Reshaping a minibinder against a Streptomyces Knr4/Smi1-like protein

A loop tyrosine is the landmark of this site, which also offers a run of glycines, many acidic side chains and a patch of aromatic rings. The target is a Knr4/Smi1-like domain-containing protein from Streptomyces, possibly just one domain of it, and the binder is a 63-residue minibinder. Nothing here is measured: structures and binding effects alike are computational predictions.

Target sequence: MWRGLIEASGAGRSCPPADPAVLQRVEQSLGHPLPPELSALLLQTDGIEGPYGEGLVWPAEQILKNNETFRTDPQTRSLYRPFVSLLFIGDNGGGDQFALLRACERADVHVWDHETDERSPVAPDLAGYVRRALESGGEDWYRQP

Starting binder: MTREELKKLLYLLIISDPRPGRVRIKDVVKKFNKLGVPPEEVYKVFKEVWEENMVELIARARR

The predicted pose of the binder on its target:
Amino acid sequence: MWRGLIEASGAGRSCPPADPAVLQRVEQSLGHPLPPELSALLLQTDGIEGPYGEGLVWPAEQILKNNETFRTDPQTRSLYRPFVSLLFIGDNGGGDQFALLRACERADVHVWDHETDERSPVAPDLAGYVRRALESGGEDWYRQP
Amino acid sequence: MTREELKKLLYLLIISDPRPGRVRIKDVVKKFNKLGVPPEEVYKVFKEVWEENMVELIARARR
Repeated sequence: MWRGLIEASGAGRSCPPADPAVLQRVEQSLGHPLPPELSALLLQTDGIEGPYGEGLVWPAEQILKNNETFRTDPQTRSLYRPFVSLLFIGDNGGGDQFALLRACERADVHVWDHETDERSPVAPDLAGYVRRALESGGEDWYRQP
Repeated sequence: MTREELKKLLYLLIISDPRPGRVRIKDVVKKFNKLGVPPEEVYKVFKEVWEENMVELIARARR
């Protein structure tokens, strides 16, 4: 249960559940389904905020807006490799972003390093990602020990 | 201060940093809390700045 995981951390905040109709609209606009684990998360809590308001998991409408920007903006196309294989889901309270693989049933979470364009796996699933991020105290937990 | 004034200050704080994408919300919240701005106001406006300027701010880090 996502709310229980967030509450047990003592650090994050949950949100009201997403409207299933909103999720359907988001999937229609993106042109592909959301990964099942992400859909399940959003139906329990429409996003997860860190202790300083970080968007660890964005609300569904924000996921749509941000992914449309990453995928279509001419400047991102000129600066970075294509983002079509990624589904961005949250950030670190700065410029780095976290993503799922768009066409993958596995919910491996990758970090996108905005300075280097590296795409690296950092958690084996959404629960691991959220747990590690909330336990970090806002630090860059996804960078080396 | 007004929301628009805070928004302009946060934009300038981020864009003037040598590494704009490494300006973290937790440090910004702490700074403005010392100036009497409530934390919730800071992170709402910080997110607005990022949402409106995301490509520009990321692109500066690339260069």

In the starting model, binder Arg22 and Arg24 reach from a loop to target carboxylates, while binder Gly21 and Ile25 make backbone hydrogen bonds with target Gly95 and Gly93. The binder's second helix meets target Tyr52, and its third runs from there to target Leu79 and Tyr80. Each design makes replacements in the reference, the best binder so far, and is compared with it.

With p.Arg19His, the binder is predicted to perform like the reference. The loop arginine only grazes target Glu115, whereas histidine hydrogen bonds to it, and binder Arg62 also comes against that glutamate. These additions bring no evident benefit.

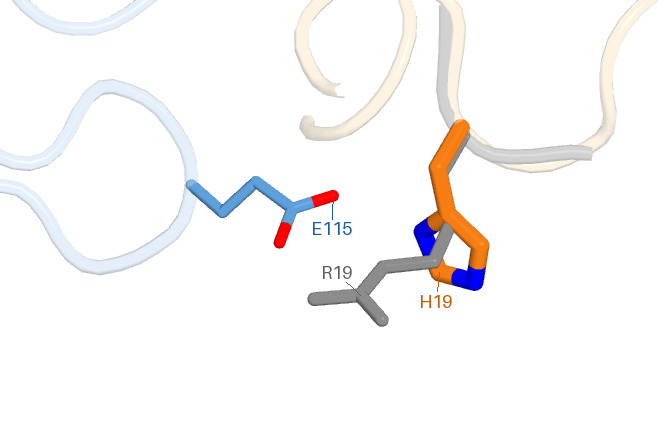
The p.Arg19His replacement, with the old side chain in gray, the new one in orange and target Glu115 in blue. Only one of the repeated predictions is pictured each time, with dashes for its possible hydrogen bonds; the text follows the consensus of the predictions, so the two can differ.

Modelled binding by the p.Val23Arg variant resembles that of the reference. A loop valine skimming target Gly93 and Gly94 becomes an arginine paired with target Glu115. The pose shifts, and binder Arg24 gains target Glu139 but leaves Asn92, while binder Arg22 loses its salt bridge to target Asp96. Gains and losses plausibly cancel.

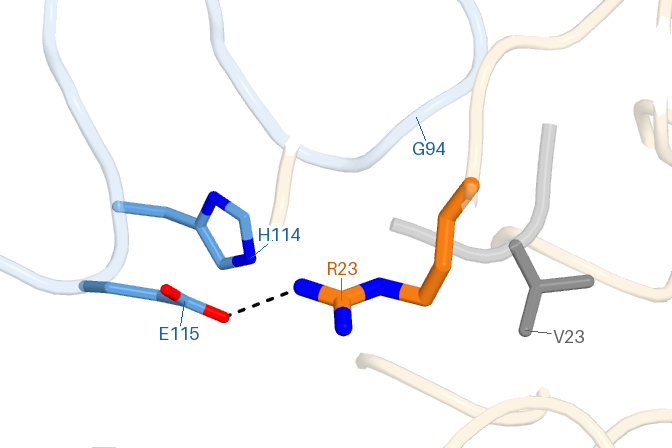
The p.Val23Arg replacement beside target Gly94, His114 and Glu115.

In the presence of p.Arg24Thr and p.Arg62Lys, predicted binding appears diminished. In the reference, binder Arg24 pairs with target Asp140 and hydrogen bonds to the backbone of Asn92 and Gly138. Binder Arg62, late in the third helix, lies against target Leu79 and Tyr80 and bonds to the leucine's backbone. The shorter side chains may serve these sites poorly, but the variant cannot be placed reliably, and neither replacement can be blamed alone.

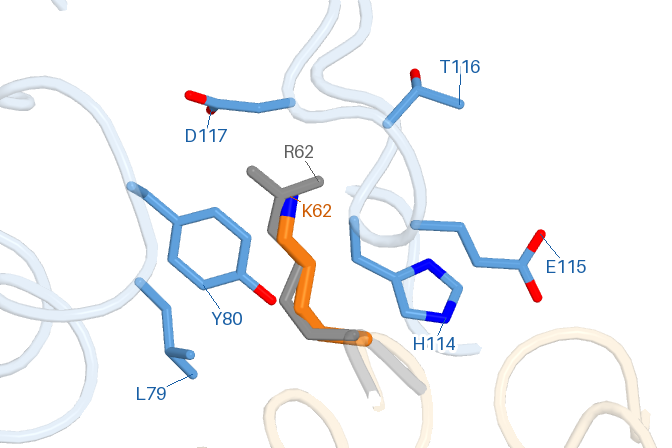
The p.Arg62Lys replacement with target Leu79, Tyr80 and His114 through Asp117.

With p.Lys30Glu, affinity is expected to stay put. Neither side chain keeps a steady hold on the target from this second-helix position, which may be why charge reversal is tolerated, even though binder Arg22 loses its pairing with target Asp96.

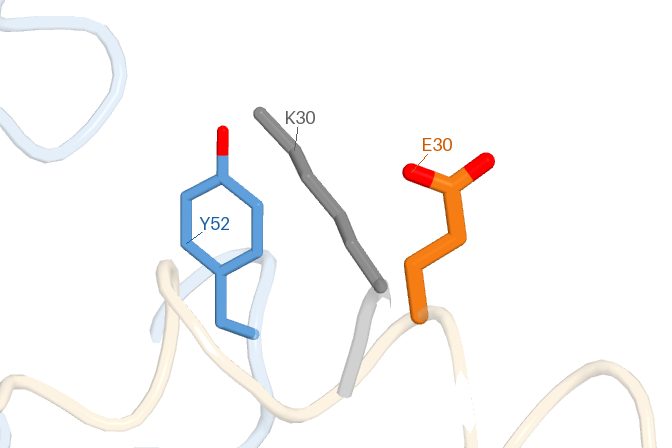
The p.Lys30Glu replacement and target Tyr52.

For p.Glu51His with p.Ala59Leu, computed affinity shows no real departure from the reference. Both sit in the third helix. Where the glutamate simply rests on target Gln62, histidine also meets Trp58 and hydrogen bonds to Gln62 and Asn66. Leucine firms up alanine's faint contact with target Gln75 and Leu79, while binder Arg62 stops packing against Leu79. The fuller interface earns no advantage.

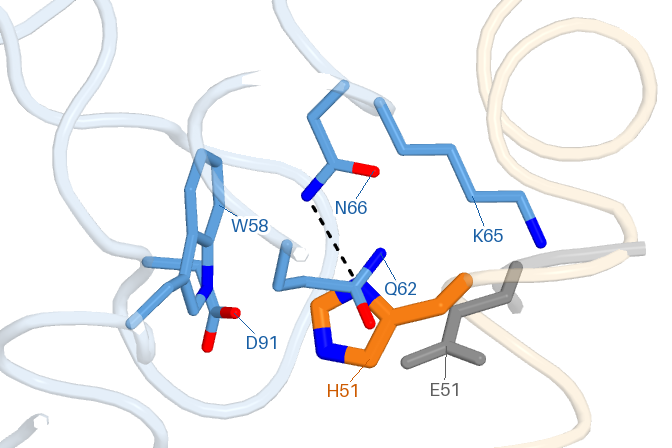
The p.Glu51His replacement among target Trp58, Gln62, Lys65 and Asn66.

The next design carries p.Arg19Lys and p.Val55Ser, and predicted affinity is maintained. Lysine gives up a marginal contact with target Glu115. Serine, in the third helix, keeps valine's contact with target Gln75 but not Asp73. Binder Phe46, Met54 and Ile58 gain packing as Arg22 and Arg24 lose some, perhaps an even exchange.

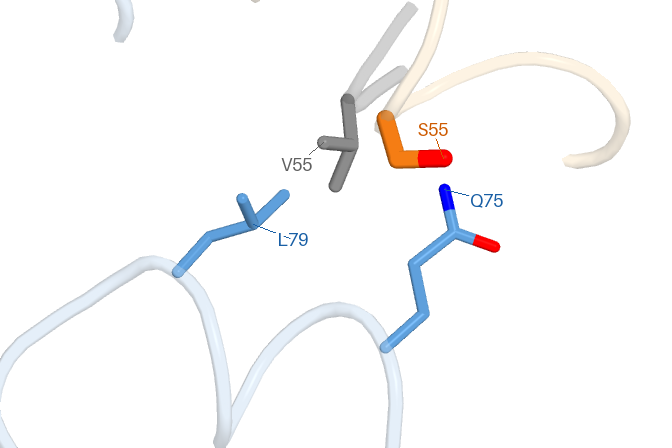
The p.Val55Ser replacement near target Gln75 and Leu79, with the old binder laid onto the new pose.

Given p.Ala59Met and p.Arg63Phe, the binder is predicted to do about as well as the reference. Methionine loses alanine's light touch on target Gln75 and Leu79, and the binder's terminal residue has no lasting contact as either arginine or phenylalanine. The added hydrophobic surface apparently finds no partner.

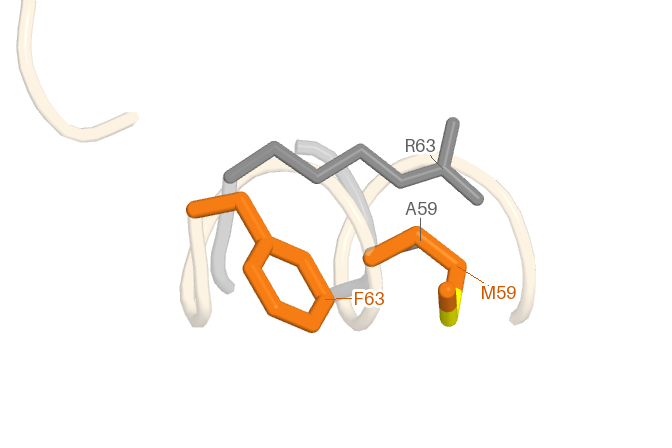
The p.Ala59Met and p.Arg63Phe replacements, with the old binder laid onto the new pose and no target residue near enough to draw.

Computed binding with p.Arg24His and p.Arg62Glu is similar to that of the reference. Histidine lacks the arginine's salt bridge and hydrogen bonds but lies against target Asn92 and Gly93. Glutamate leaves target Leu79 and Tyr80 and just brushes Glu115. New packing by binder Phe46, Met54 and Val55 may compensate, so in this combination neither arginine seems indispensable.

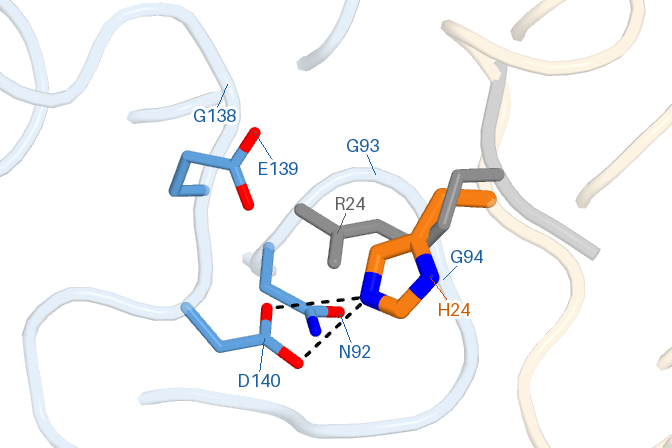
The p.Arg24His replacement with target Asn92, Gly93, Gly138 and Asp140.

In the presence of p.Lys26His and p.Phe46Leu, modelled binding appears weakened. Binder Lys26, in the second helix, lies along target Tyr52 and Gly138 and forms a salt bridge with Glu139, while binder Phe46, in the third, only just reaches target Gly93. Histidine is shorter and mostly neutral, so it would probably forfeit the salt bridge. The variant's placement is uncertain, however, and the leucine may share responsibility.

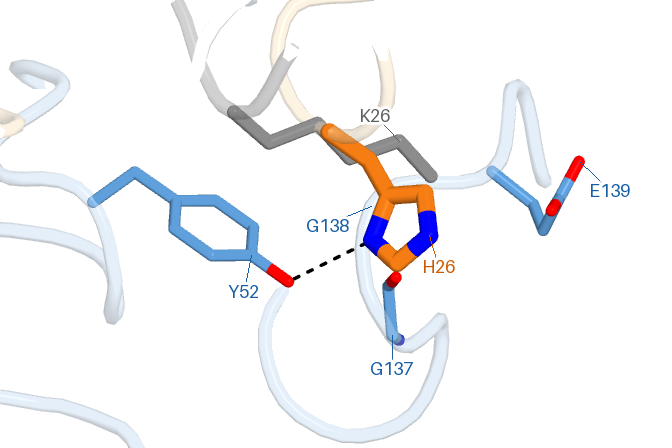
The p.Lys26His replacement with target Tyr52, Gly137, Gly138 and Glu139.

With p.Arg24Asp alone, affinity is expected to decrease. No dependable pose emerges, but the replacement puts a carboxylate where arginine pairs with target Asp140, close to Glu139. Repulsion is a reasonable inference, since histidine also lacks the salt bridge yet is tolerated. Charge would not explain the threonine design, where a small side chain or the accompanying replacement could be at fault.

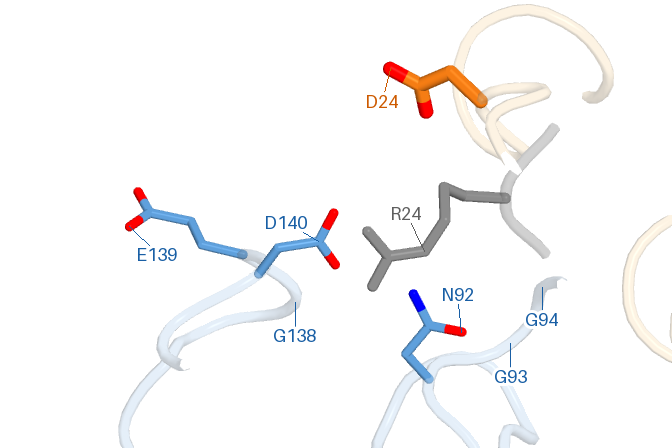
The p.Arg24Asp replacement near target Asn92, Gly138, Glu139 and Asp140.

For p.Arg22Tyr, computed affinity is level with the reference. The loop arginine forms salt bridges with target Asp96, Asp113 and Glu115, but also sits near the positive charge of target Arg143. Tyrosine keeps the packing against His114 and Glu115 and hydrogen bonds to the latter. That retained fit, together with relief from like-charge repulsion, may offset the lost salt bridges.

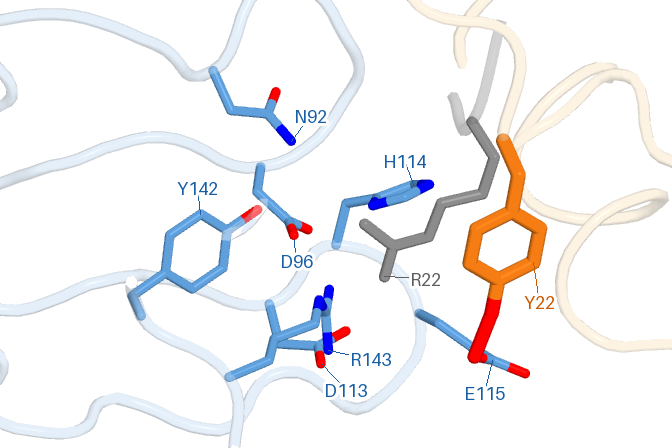
The p.Arg22Tyr replacement among target Asp96, Asp113, His114, Glu115 and Arg143.

The next design carries p.Lys26Phe and p.Phe46Met, and predicted affinity worsens greatly. Phenylalanine cannot reproduce the lysine's pairing with target Glu139, and its rigid ring may fit badly between Tyr52 and Gly138. Methionine replaces a ring that hardly meets the target but could support the binder's own fold. There is no trustworthy pose to inspect, and because both designs that alter binder Lys26 also alter Phe46, the two effects cannot be separated.

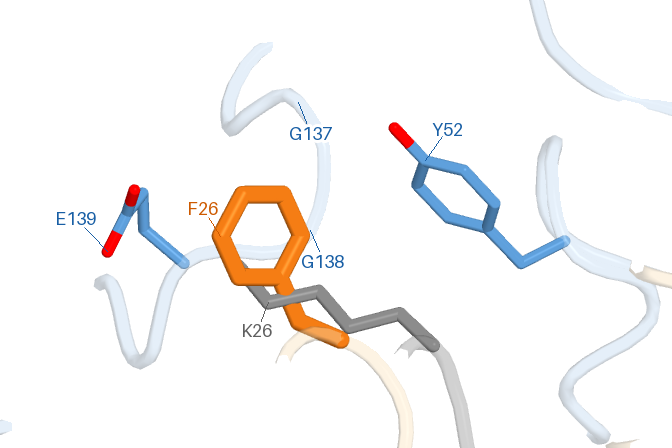
The p.Lys26Phe replacement beside target Tyr52, Gly137, Gly138 and Glu139.

With p.Tyr43Ala, the binder is predicted to outperform the reference by a wide margin. This third-helix tyrosine presses against target Tyr52 and Gly53, which alanine scarcely reaches. Binder Lys47 gains a hydrogen bond to the backbone of target Gly53, while binder Arg24 lets go of target Asn92 and its bond to Gly138. The contacts alone do not account for so large a gain; one reading is that the bulky ring crowds the target loop and its removal lets the helix seat more comfortably. This design becomes the reference.

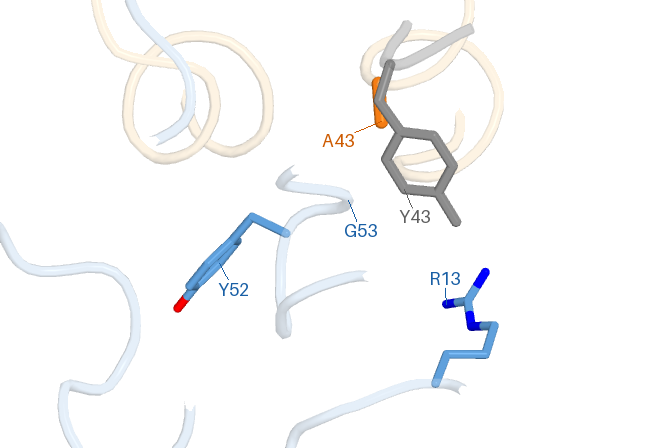
The p.Tyr43Ala replacement with target Arg13, Tyr52 and Gly53.

Modelled binding by the p.Met54Arg variant surpasses that of the reference. Methionine, also in the third helix, rests on target Asn66 and Phe70. Arginine keeps both contacts, adds Trp58, forms a salt bridge with Asp91 and hydrogen bonds to Gln97. Its aliphatic stem seems to do the methionine's job while its charged tip finds polar partners. Elsewhere, binder Arg24 settles back against target Asn92, and binder Ile58 meets target Gly95. The reference now carries both Ala43 and Arg54.

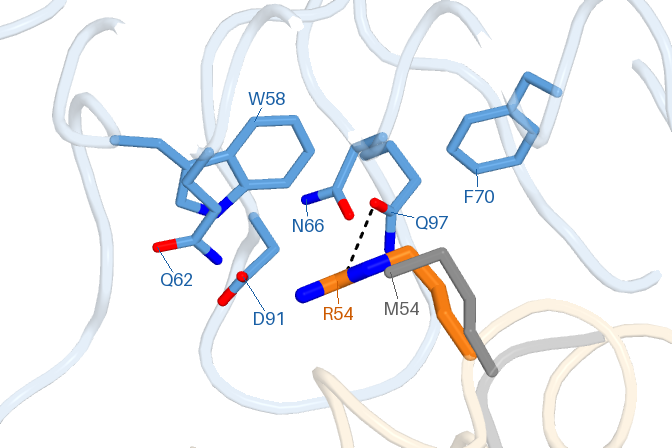
The p.Met54Arg replacement among target Trp58, Asn66, Phe70, Asp91 and Gln97.

In the presence of p.Ile25Pro, predicted binding appears unaffected. At the start of the second helix, isoleucine covers target Tyr52, Gly53, Glu54 and Gly93 and makes a backbone hydrogen bond with Gly93. Proline, which has no amide hydrogen, lacks that bond and packs only against Glu54 and Gly93. Binder Val29 takes over from Lys30 against target Tyr52, among other adjustments. Proline often suits the first turn of a helix, which may balance the losses. The reference is unchanged.

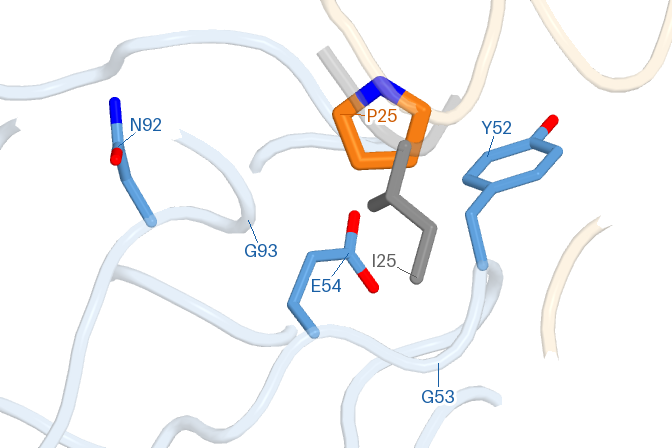
The p.Ile25Pro replacement with target Tyr52, Gly53, Glu54, Asn92 and Gly93.

With p.Ile25Pro and p.Glu51Asp together, affinity is expected to increase. Proline now rests on target Gly93 alone. Binder Glu51 forms a salt bridge with target Lys65 in the current reference, whereas the shorter aspartate merely skims Gln62 and Lys65. Binder Val29 again meets target Tyr52, and binder Ile58 gains target Gln97, but both replaced positions lose contacts, so the interface offers no clear explanation. Since proline alone is neutral, the benefit presumably comes from the aspartate or from the combination. Both replacements are kept.

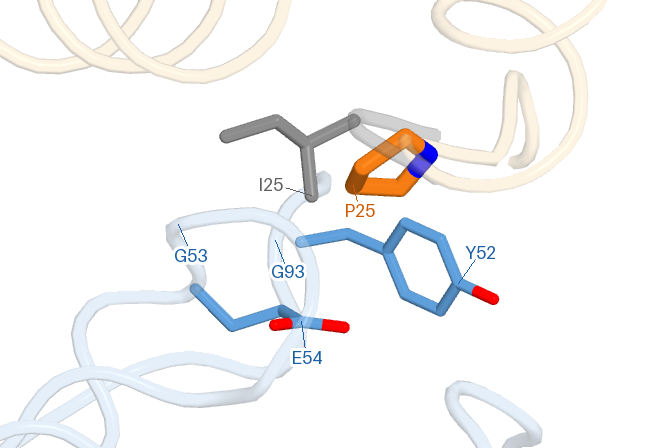
The p.Ile25Pro replacement beside target Tyr52, Gly53, Glu54 and Gly93.

The best design overall combines p.Ile25Pro, p.Tyr43Ala, p.Glu51Asp and p.Met54Arg. It is predicted to bind far better than the starting binder, and its interface is modelled with confidence.

Final binder: MTREELKKLLYLLIISDPRPGRVRPKDVVKKFNKLGVPPEEVAKVFKEVWDENRVELIARARR

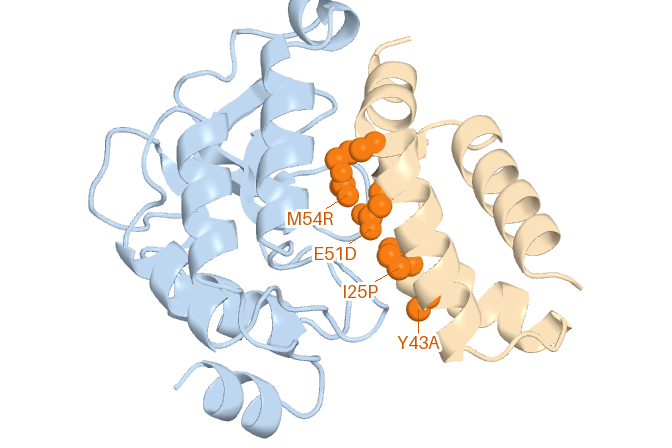
The whole final complex, with the target in pale blue, the binder in pale orange and the side chains that differ from the start as orange spheres.

For this target, the predictions most clearly favor a small side chain at binder position 43, facing target Tyr52, and an arginine at position 54 that lies across target Trp58 and Phe70 to reach Asp91 and Gln97. They also favor proline at 25 when paired with aspartate at 51. Around these, the modelled interface rests on binder Gly21 and Trp50 against the target's glycine run, and on the hydrophobic binder Ile58 against target Phe70 and Trp112, although none of those three is varied here.

The target's acidic loops are met by binder Arg22, Arg24 and Lys26. Tyrosine is tolerated at 22, as is histidine at 24 in the one combination tried, but the predictions argue against aspartate at 24, against threonine at 24 combined with lysine at 62, and against replacing Lys26 and Phe46 together. Extra contacts from binder positions 19, 23, 51 and 59 bring no predicted gain, so the models seem to reward a comfortable fit and well-placed charge more than added bulk.